# Nanobody variants against UPF0102 protein A2672_00030

The target is UPF0102 protein A2672_00030 from the Patescibacteria group.

Target sequence: MRVHNMIGERGEEIARQFLENKGYTIIECNYRTKRAEIDIIAKHKNKLVFVEVRTKHREQYGTPEETIDYKKRMRLKKNAAAYVHRKKYYGPFRIDAVCLVLDENAGLQRINHYENIVEN

Starting nanobody, numbered sequentially along the chain: EVQLVESGGRLVRTGGSLRLSCAASGFTGSILIMGWFRQAPGKEREVVAAIFPKHGKTWHADSVKGRFTISRDNAKNTVYLQMNSLKPEDTAVYYCAALIIEDGQNTADLYWGQGTQVTVSS

Predicted structure:
Amino acid sequence: MRVHNMIGERGEEIARQFLENKGYTIIECNYRTKRAEIDIIAKHKNKLVFVEVRTKHREQYGTPEETIDYKKRMRLKKNAAAYVHRKKYYGPFRIDAVCLVLDENAGLQRINHYENIVEN
Amino acid sequence: EVQLVESGGRLVRTGGSLRLSCAASGFTGSILIMGWFRQAPGKEREVVAAIFPKHGKTWHADSVKGRFTISRDNAKNTVYLQMNSLKPEDTAVYYCAALIIEDGQNTADLYWGQGTQVTVSS
């Protein structure tokens, strides 16, 4: 049992509450099908928002932002496309990231929200 | 300016009870997480209890489970730590901390109080 349990067990739970505090409506978490995995699906200002959550325990081996490379962005694009196609959604959407750094002693060190990380 | 003000720390006997409070002010936006840490002499600061004020989810360190209870008063941006069955091992400076999202920001920042001393005697 690590001291990090003060904030919650997983970065996705923290990211969900962070987005809700910012006025996002959470539609679904941990969406999984054979063709798509999406951490958080939310709505904000009449726009569907797909959110990727990246968590690091300390930054000594890189930042959570560094894990969102070109290949990951392409996967996120495919996942969003699969979702909107399956749900027959024809409105605007975007893909965001929420990046968290945790520390065993102090818990959550930082959280950053990056809007629109994948261009259509 | 964000301020966290703790109160309630004092000397108590083993087996006694205390209630700590912490009020947050000086910000716009909302508190994501608020909680209590403690630091005993010669030891690292450790988490004691925390709460997500909007939804009320709480957790407590194993060392205090069943003895300490965190609670909130959202109208006052205040959290409380009810400390029962106190032991000499609970002697520490207790710090309030809050992770606050200011309106319009894409980050949450961590703020600390100045601490309140709790001493548990034999």

All structures and effects come from comparing computational predictions, and none is measured.

## F52N

The CDR2 substitution F52N is predicted to destabilize the complex, so the starting design remains the baseline. Binder Phe52 lies against target Ile14 and Gln17, whereas the asparagine variant cannot be placed reliably. A small polar amide probably cannot replace the ring's broad contact with this helix.

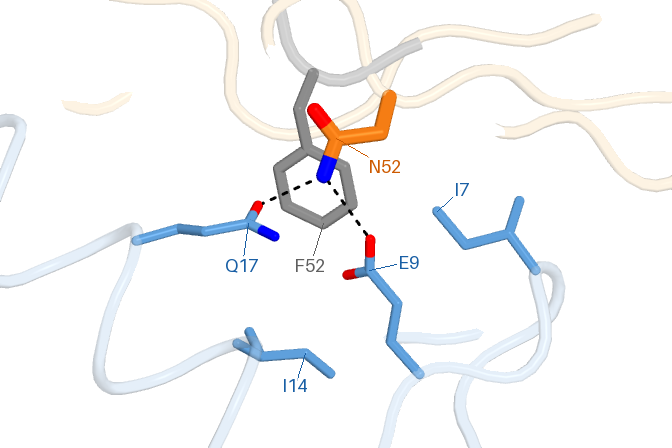
F52N is shown near target Ile14 and Gln17, with the old side chain gray, the new one orange and target residues blue. In every panel, a dashed line is a polar contact in that particular model; some don't hold up in repeat predictions, and the text doesn't count them.

## L32Q and W59Y

Computed binding drops sharply when L32Q in CDR1 is paired with W59Y in CDR2. In the baseline, Leu32 rests on target Gln17 and Phe18, while Trp59 contacts target Met6 and hydrogen-bonds to its backbone. The variant's binding mode is uncertain, and either substitution could be responsible.

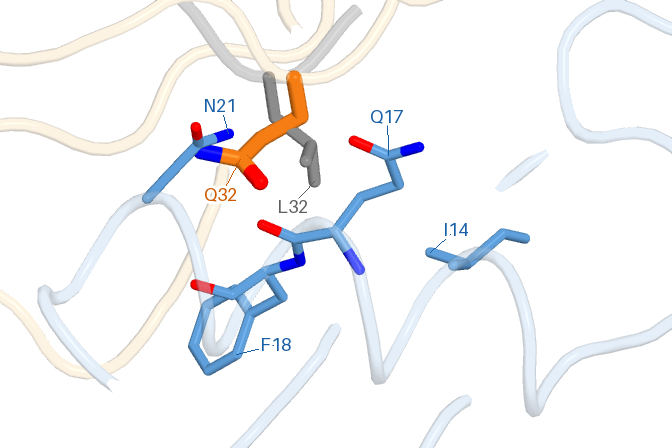
L32Q is shown with target Ile14, Gln17, Phe18 and Asn21.

## A50I

A50I, in CDR2, is expected to reduce affinity. Binder Ala50 has no consistent contact with the target, and the isoleucine variant gives no dependable model of the complex, so the contacts do not explain the result.

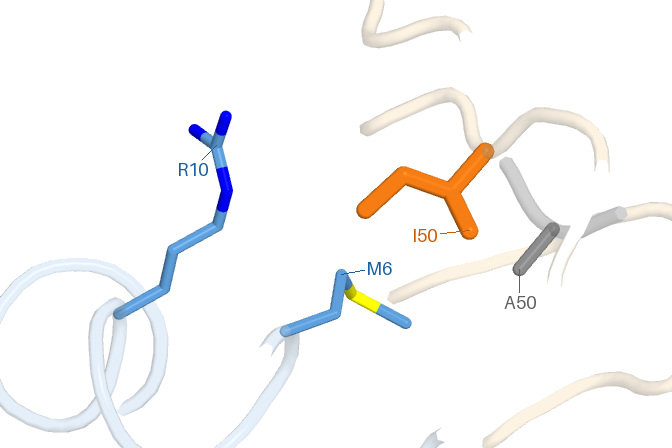
A50I appears beside target Met6 and Arg10.

## K54R

With K54R in CDR2, computed binding goes up, and this variant becomes the baseline. Binder Lys54 only grazes target Glu20 and Asn21, but Arg54 settles against Glu20. The charge is unchanged, so the gain may come from arginine's longer reach and broad guanidinium group.

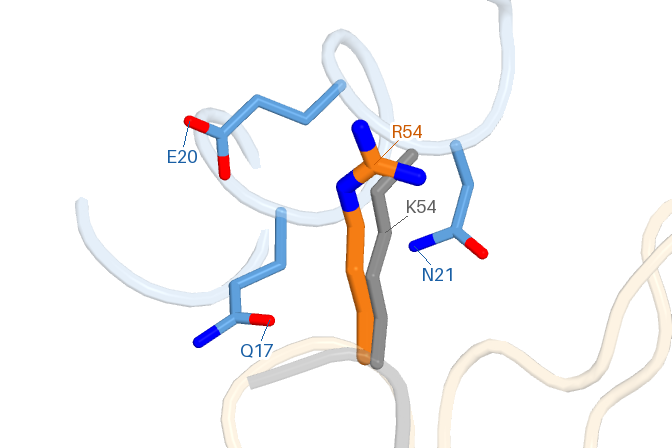
K54R is drawn with target Gln17, Glu20 and Asn21.

## R54F

Replacing the new arginine through R54F is expected to hurt badly, and Arg54 stays. No reliable arrangement emerges for the phenylalanine variant. Target Glu20 plausibly favors a flexible, positive neighbor, which lysine and arginine both provide and an uncharged ring does not.

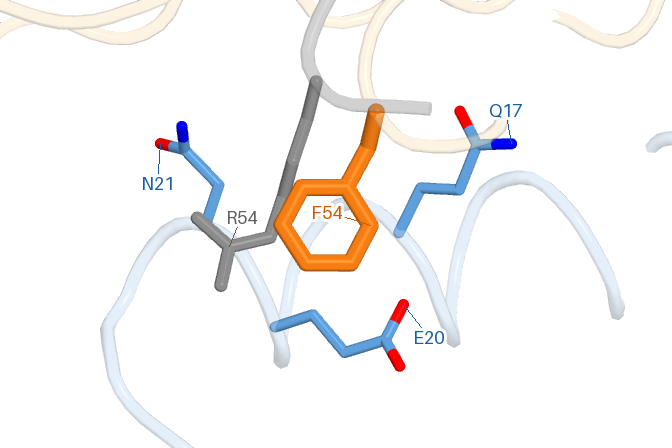
R54F is shown near target Gln17, Glu20 and Asn21.

## I101W

I101W in CDR3 is predicted to destabilize the complex severely. Binder Ile101 fits against target Phe18 and Asn21, and with tryptophan the nanobody has no well-defined position. The indole may be too large for the space beside the helix.

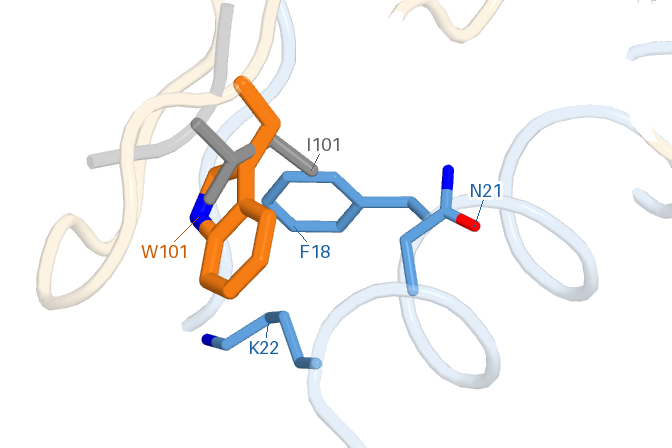
I101W appears with target Phe18, Asn21 and Lys22.

## S30G and N106R

Together, S30G in CDR1 and N106R in CDR3 are expected to reduce affinity greatly. Binder Ser30 hydrogen-bonds to target Asn21. Binder Asn106 hydrogen-bonds to target Lys22 and lies against the strand residue His113, pairing with it backbone to backbone.

The variant's placement is unresolved. Glycine removes a hydroxyl and arginine brings positive charge near Lys22, but their effects cannot be separated.

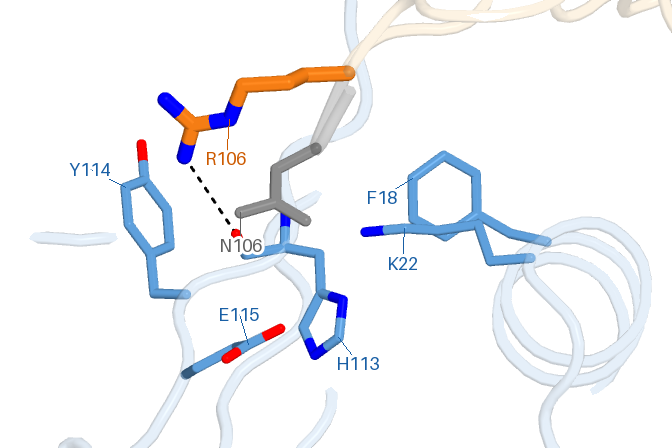
N106R is drawn near target Phe18, Lys22, His113 and Glu115.

## F52L

F52L lowers computed binding by a large margin. The baseline's contacts with target Ile14 and Gln17 give way to an uncertain complex. Since nonpolar leucine and polar asparagine both fall short, this CDR2 position appears to need the size or flat shape of the ring.

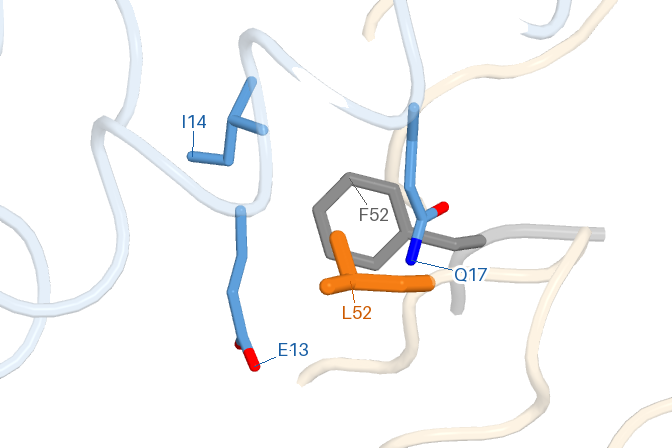
F52L is shown with target Glu13, Ile14 and Gln17.

## I31N

A large loss of affinity is expected from I31N in CDR1. Binder Ile31 only brushes target Asn21 in the baseline, and the variant cannot be positioned with confidence. So slight a contact does not account for the loss, although isoleucine might support the loop's shape.

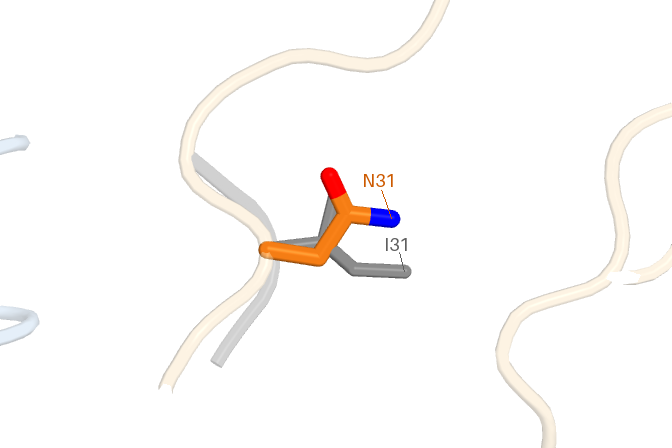
I31N is overlaid on the baseline pose, with no target residue close enough to draw.

## N106L

N106L is predicted to destabilize the complex strongly. Leucine is close to asparagine in size but cannot make a side-chain hydrogen bond to target Lys22, which suggests that polarity matters here. The model is too uncertain to show whether the backbone pairing with target His113 survives.

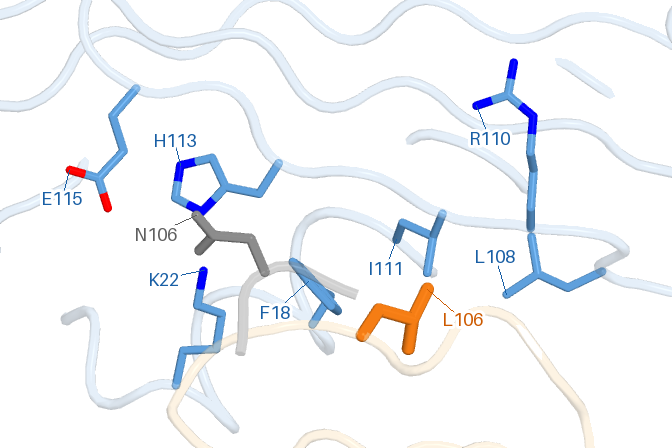
N106L is laid onto the baseline pose near target Phe18, Lys22 and His113.

## I33D

Computed binding falls steeply with I33D in CDR1. Binder Ile33 makes only marginal contact with target Leu108, and the aspartate variant has no trustworthy placement. That contact explains little, though a charge in nonpolar surroundings could be costly.

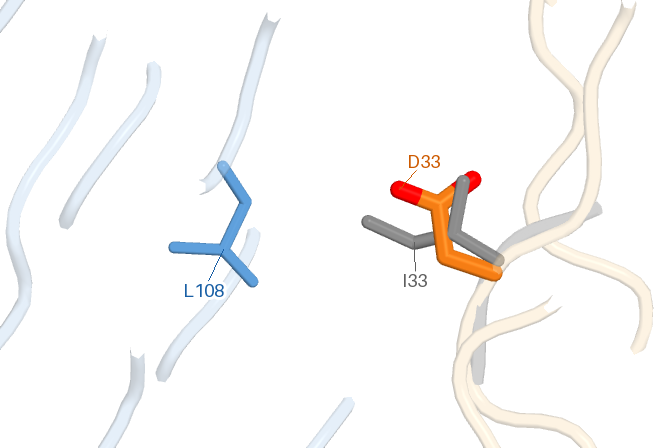
I33D is superimposed on the baseline pose beside target Leu108.

## H55Y

The CDR2 substitution H55Y is expected to hurt. Binder His55 leans on target Gln17 and hydrogen-bonds to Glu20, while the tyrosine variant's contacts cannot be assigned. The longer ring may fit this polar stretch of helix less well.

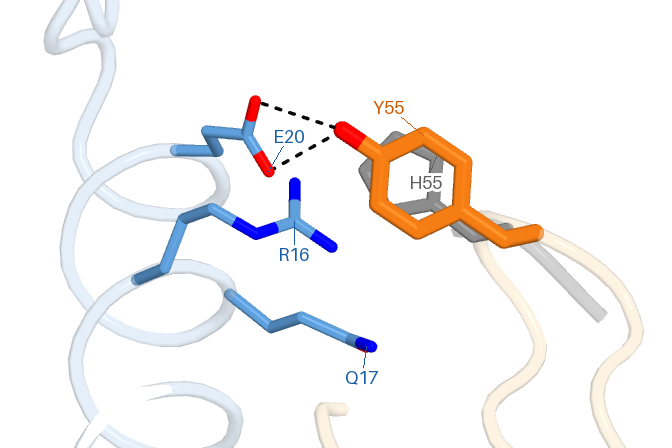
H55Y appears with target Arg16, Gln17 and Glu20.

## N106W

N106W is expected to reduce affinity substantially. The baseline's bonds to target Lys22 and His113 are again replaced by an ill-defined complex. Alongside the leucine and arginine variants, this points to a CDR3 site suited to a compact, neutral hydrogen-bonding group.

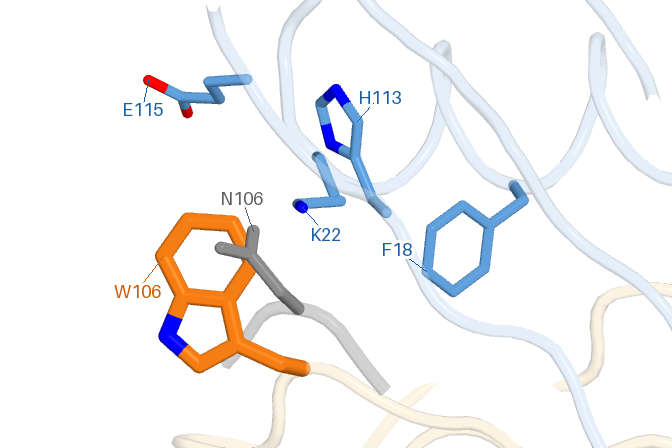
N106W is shown with target Phe18, Lys22, His113 and Glu115.

## I101Y

With I101Y, computed binding goes far down. Tyrosine, like tryptophan, yields no credible arrangement in place of isoleucine's fit against target Phe18 and Asn21. Both results suggest that this CDR3 position accommodates large aromatics poorly.

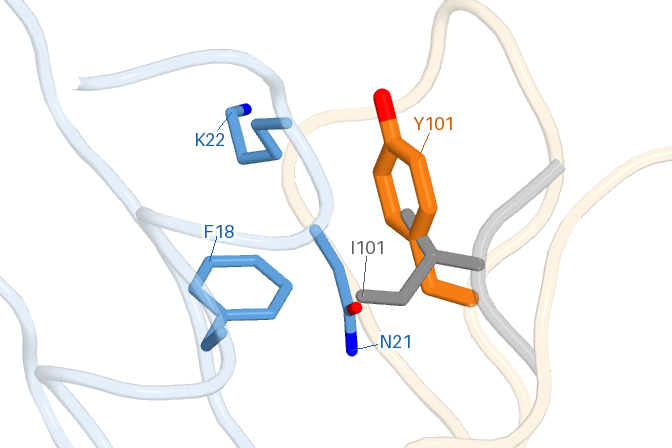
I101Y is drawn beside target Phe18, Asn21 and Lys22.

## L32S and H55K

Combining L32S with H55K is predicted to destabilize the complex markedly, and the bound geometry is unclear. Serine offers less nonpolar surface to target Gln17 and Phe18, and lysine replaces the histidine that bonds to target Glu20. Both variants that make binder Leu32 polar fare badly, but neither isolates that change.

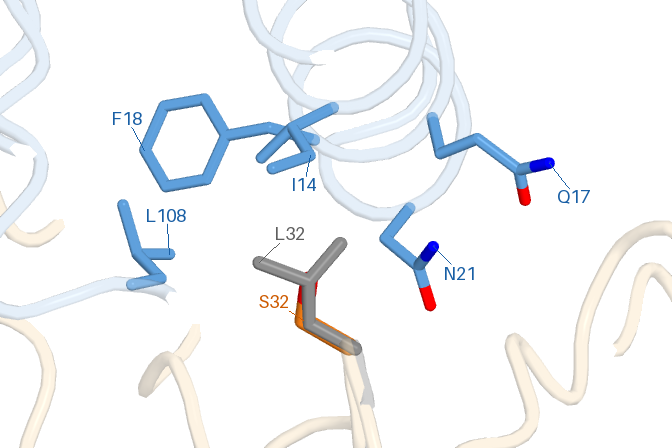
L32S is overlaid on the baseline pose near target Ile14, Gln17 and Phe18.

## L99H

L99H in CDR3 is expected to enhance affinity greatly, and it joins K54R in the baseline. Binder Leu99 simply rests against target Leu108, whereas His99 keeps that contact and adds a hydrogen bond to the Leu108 backbone. Satisfying a backbone polar group without giving up packing probably anchors the loop. Binder Ile33 also gains contacts with target Ile7 and Leu108.

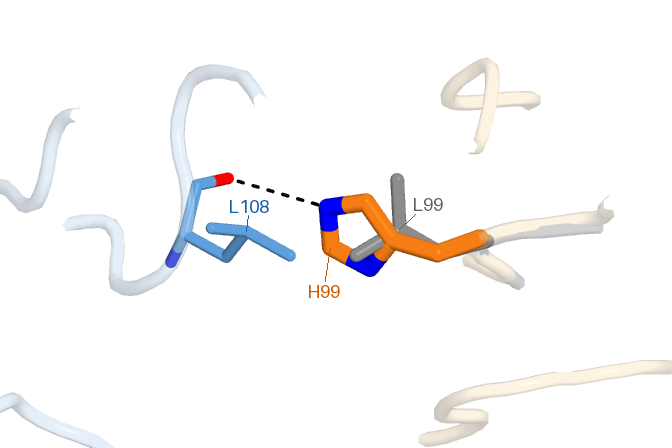
L99H is shown next to target Leu108.

## H55D and Q105S

H55D in CDR2 and Q105S in CDR3 are together predicted to stabilize the complex, and both are carried forward. Binder Asp55 gives up histidine's bond to target Glu20 for a salt bridge with Arg16 and a hydrogen bond to Gln17, despite the like charge of nearby Glu13. Where Gln105 scarcely reaches target Lys22, Ser105 makes a backbone hydrogen bond to it.

Elsewhere in the binder, Arg54 forms a salt bridge with target Glu20, Lys57 switches its salt bridge from target Glu9 to Glu13, and Phe52 gains contact with Glu13. Better charge pairing along the helix is a plausible cause, but neither substitution can be credited alone.

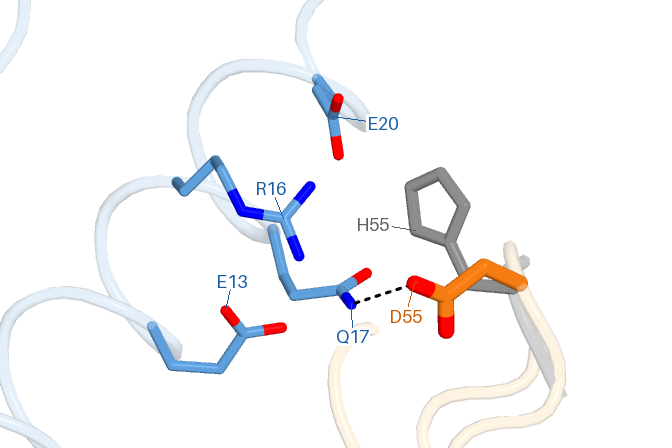
H55D appears with target Glu13, Arg16, Gln17 and Glu20.

## D55Y and K57Y

Computed binding goes down with the CDR2 pair D55Y and K57Y, so neither is kept. Binder Tyr55 lies against target Gln17 and Glu20 and hydrogen-bonds to the latter, while Tyr57 only skims Glu13, Arg16 and Gln17. These contacts apparently do not make up for the lost salt bridges to Arg16 and Glu13. Binder Ser30 also loses its bond to target Asn21, and Phe52 its contact with Glu13.

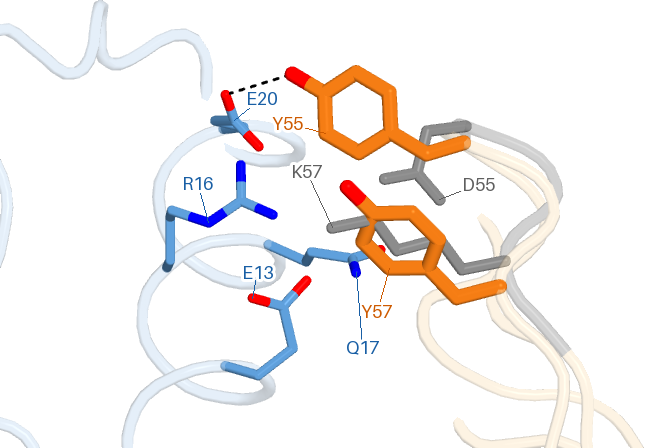
D55Y and K57Y are drawn with target Glu13, Arg16, Gln17 and Glu20.

## Final design: K54R, H55D, L99H and Q105S

The best design carries these four substitutions. Its interface is modelled confidently, and its computed binding is far above that of the starting nanobody.

Final sequence: EVQLVESGGRLVRTGGSLRLSCAASGFTGSILIMGWFRQAPGKEREVVAAIFPRDGKTWHADSVKGRFTISRDNAKNTVYLQMNSLKPEDTAVYYCAAHIIEDGSNTADLYWGQGTQVTVSS

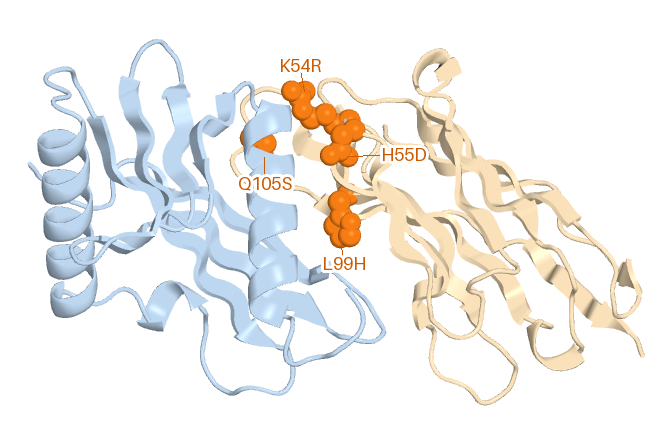
The whole final complex shows the target in pale blue and the binder in pale orange, with side chains that differ from the start as orange spheres.

## What the target favors in a binder

The predictions favor closely fitted nonpolar side chains on the target helix around Ile14, Gln17 and Phe18. In the binder, this means phenylalanine at 52, isoleucine at 101 and probably leucine at 32. Beside them, complementary charges are preferred, with binder Arg54, Asp55 and Lys57 meeting target Glu20, Arg16 and Glu13, respectively.

Hydrogen bonds complete the modelled interface. Binder His99 both touches target Leu108 and bonds to its backbone, Asn106 links target Lys22 and His113, and Ser30 and Ser105 engage target Asn21 and Lys22.

In the binder, the predictions argue against the aromatic replacements tried at 54, 55, 101 and 106, leucine at 106, smaller residues at 52 and isoleucine at 50. They also disfavor polar replacements for Ile31 and Ile33, even where these residues seem hardly to touch the target.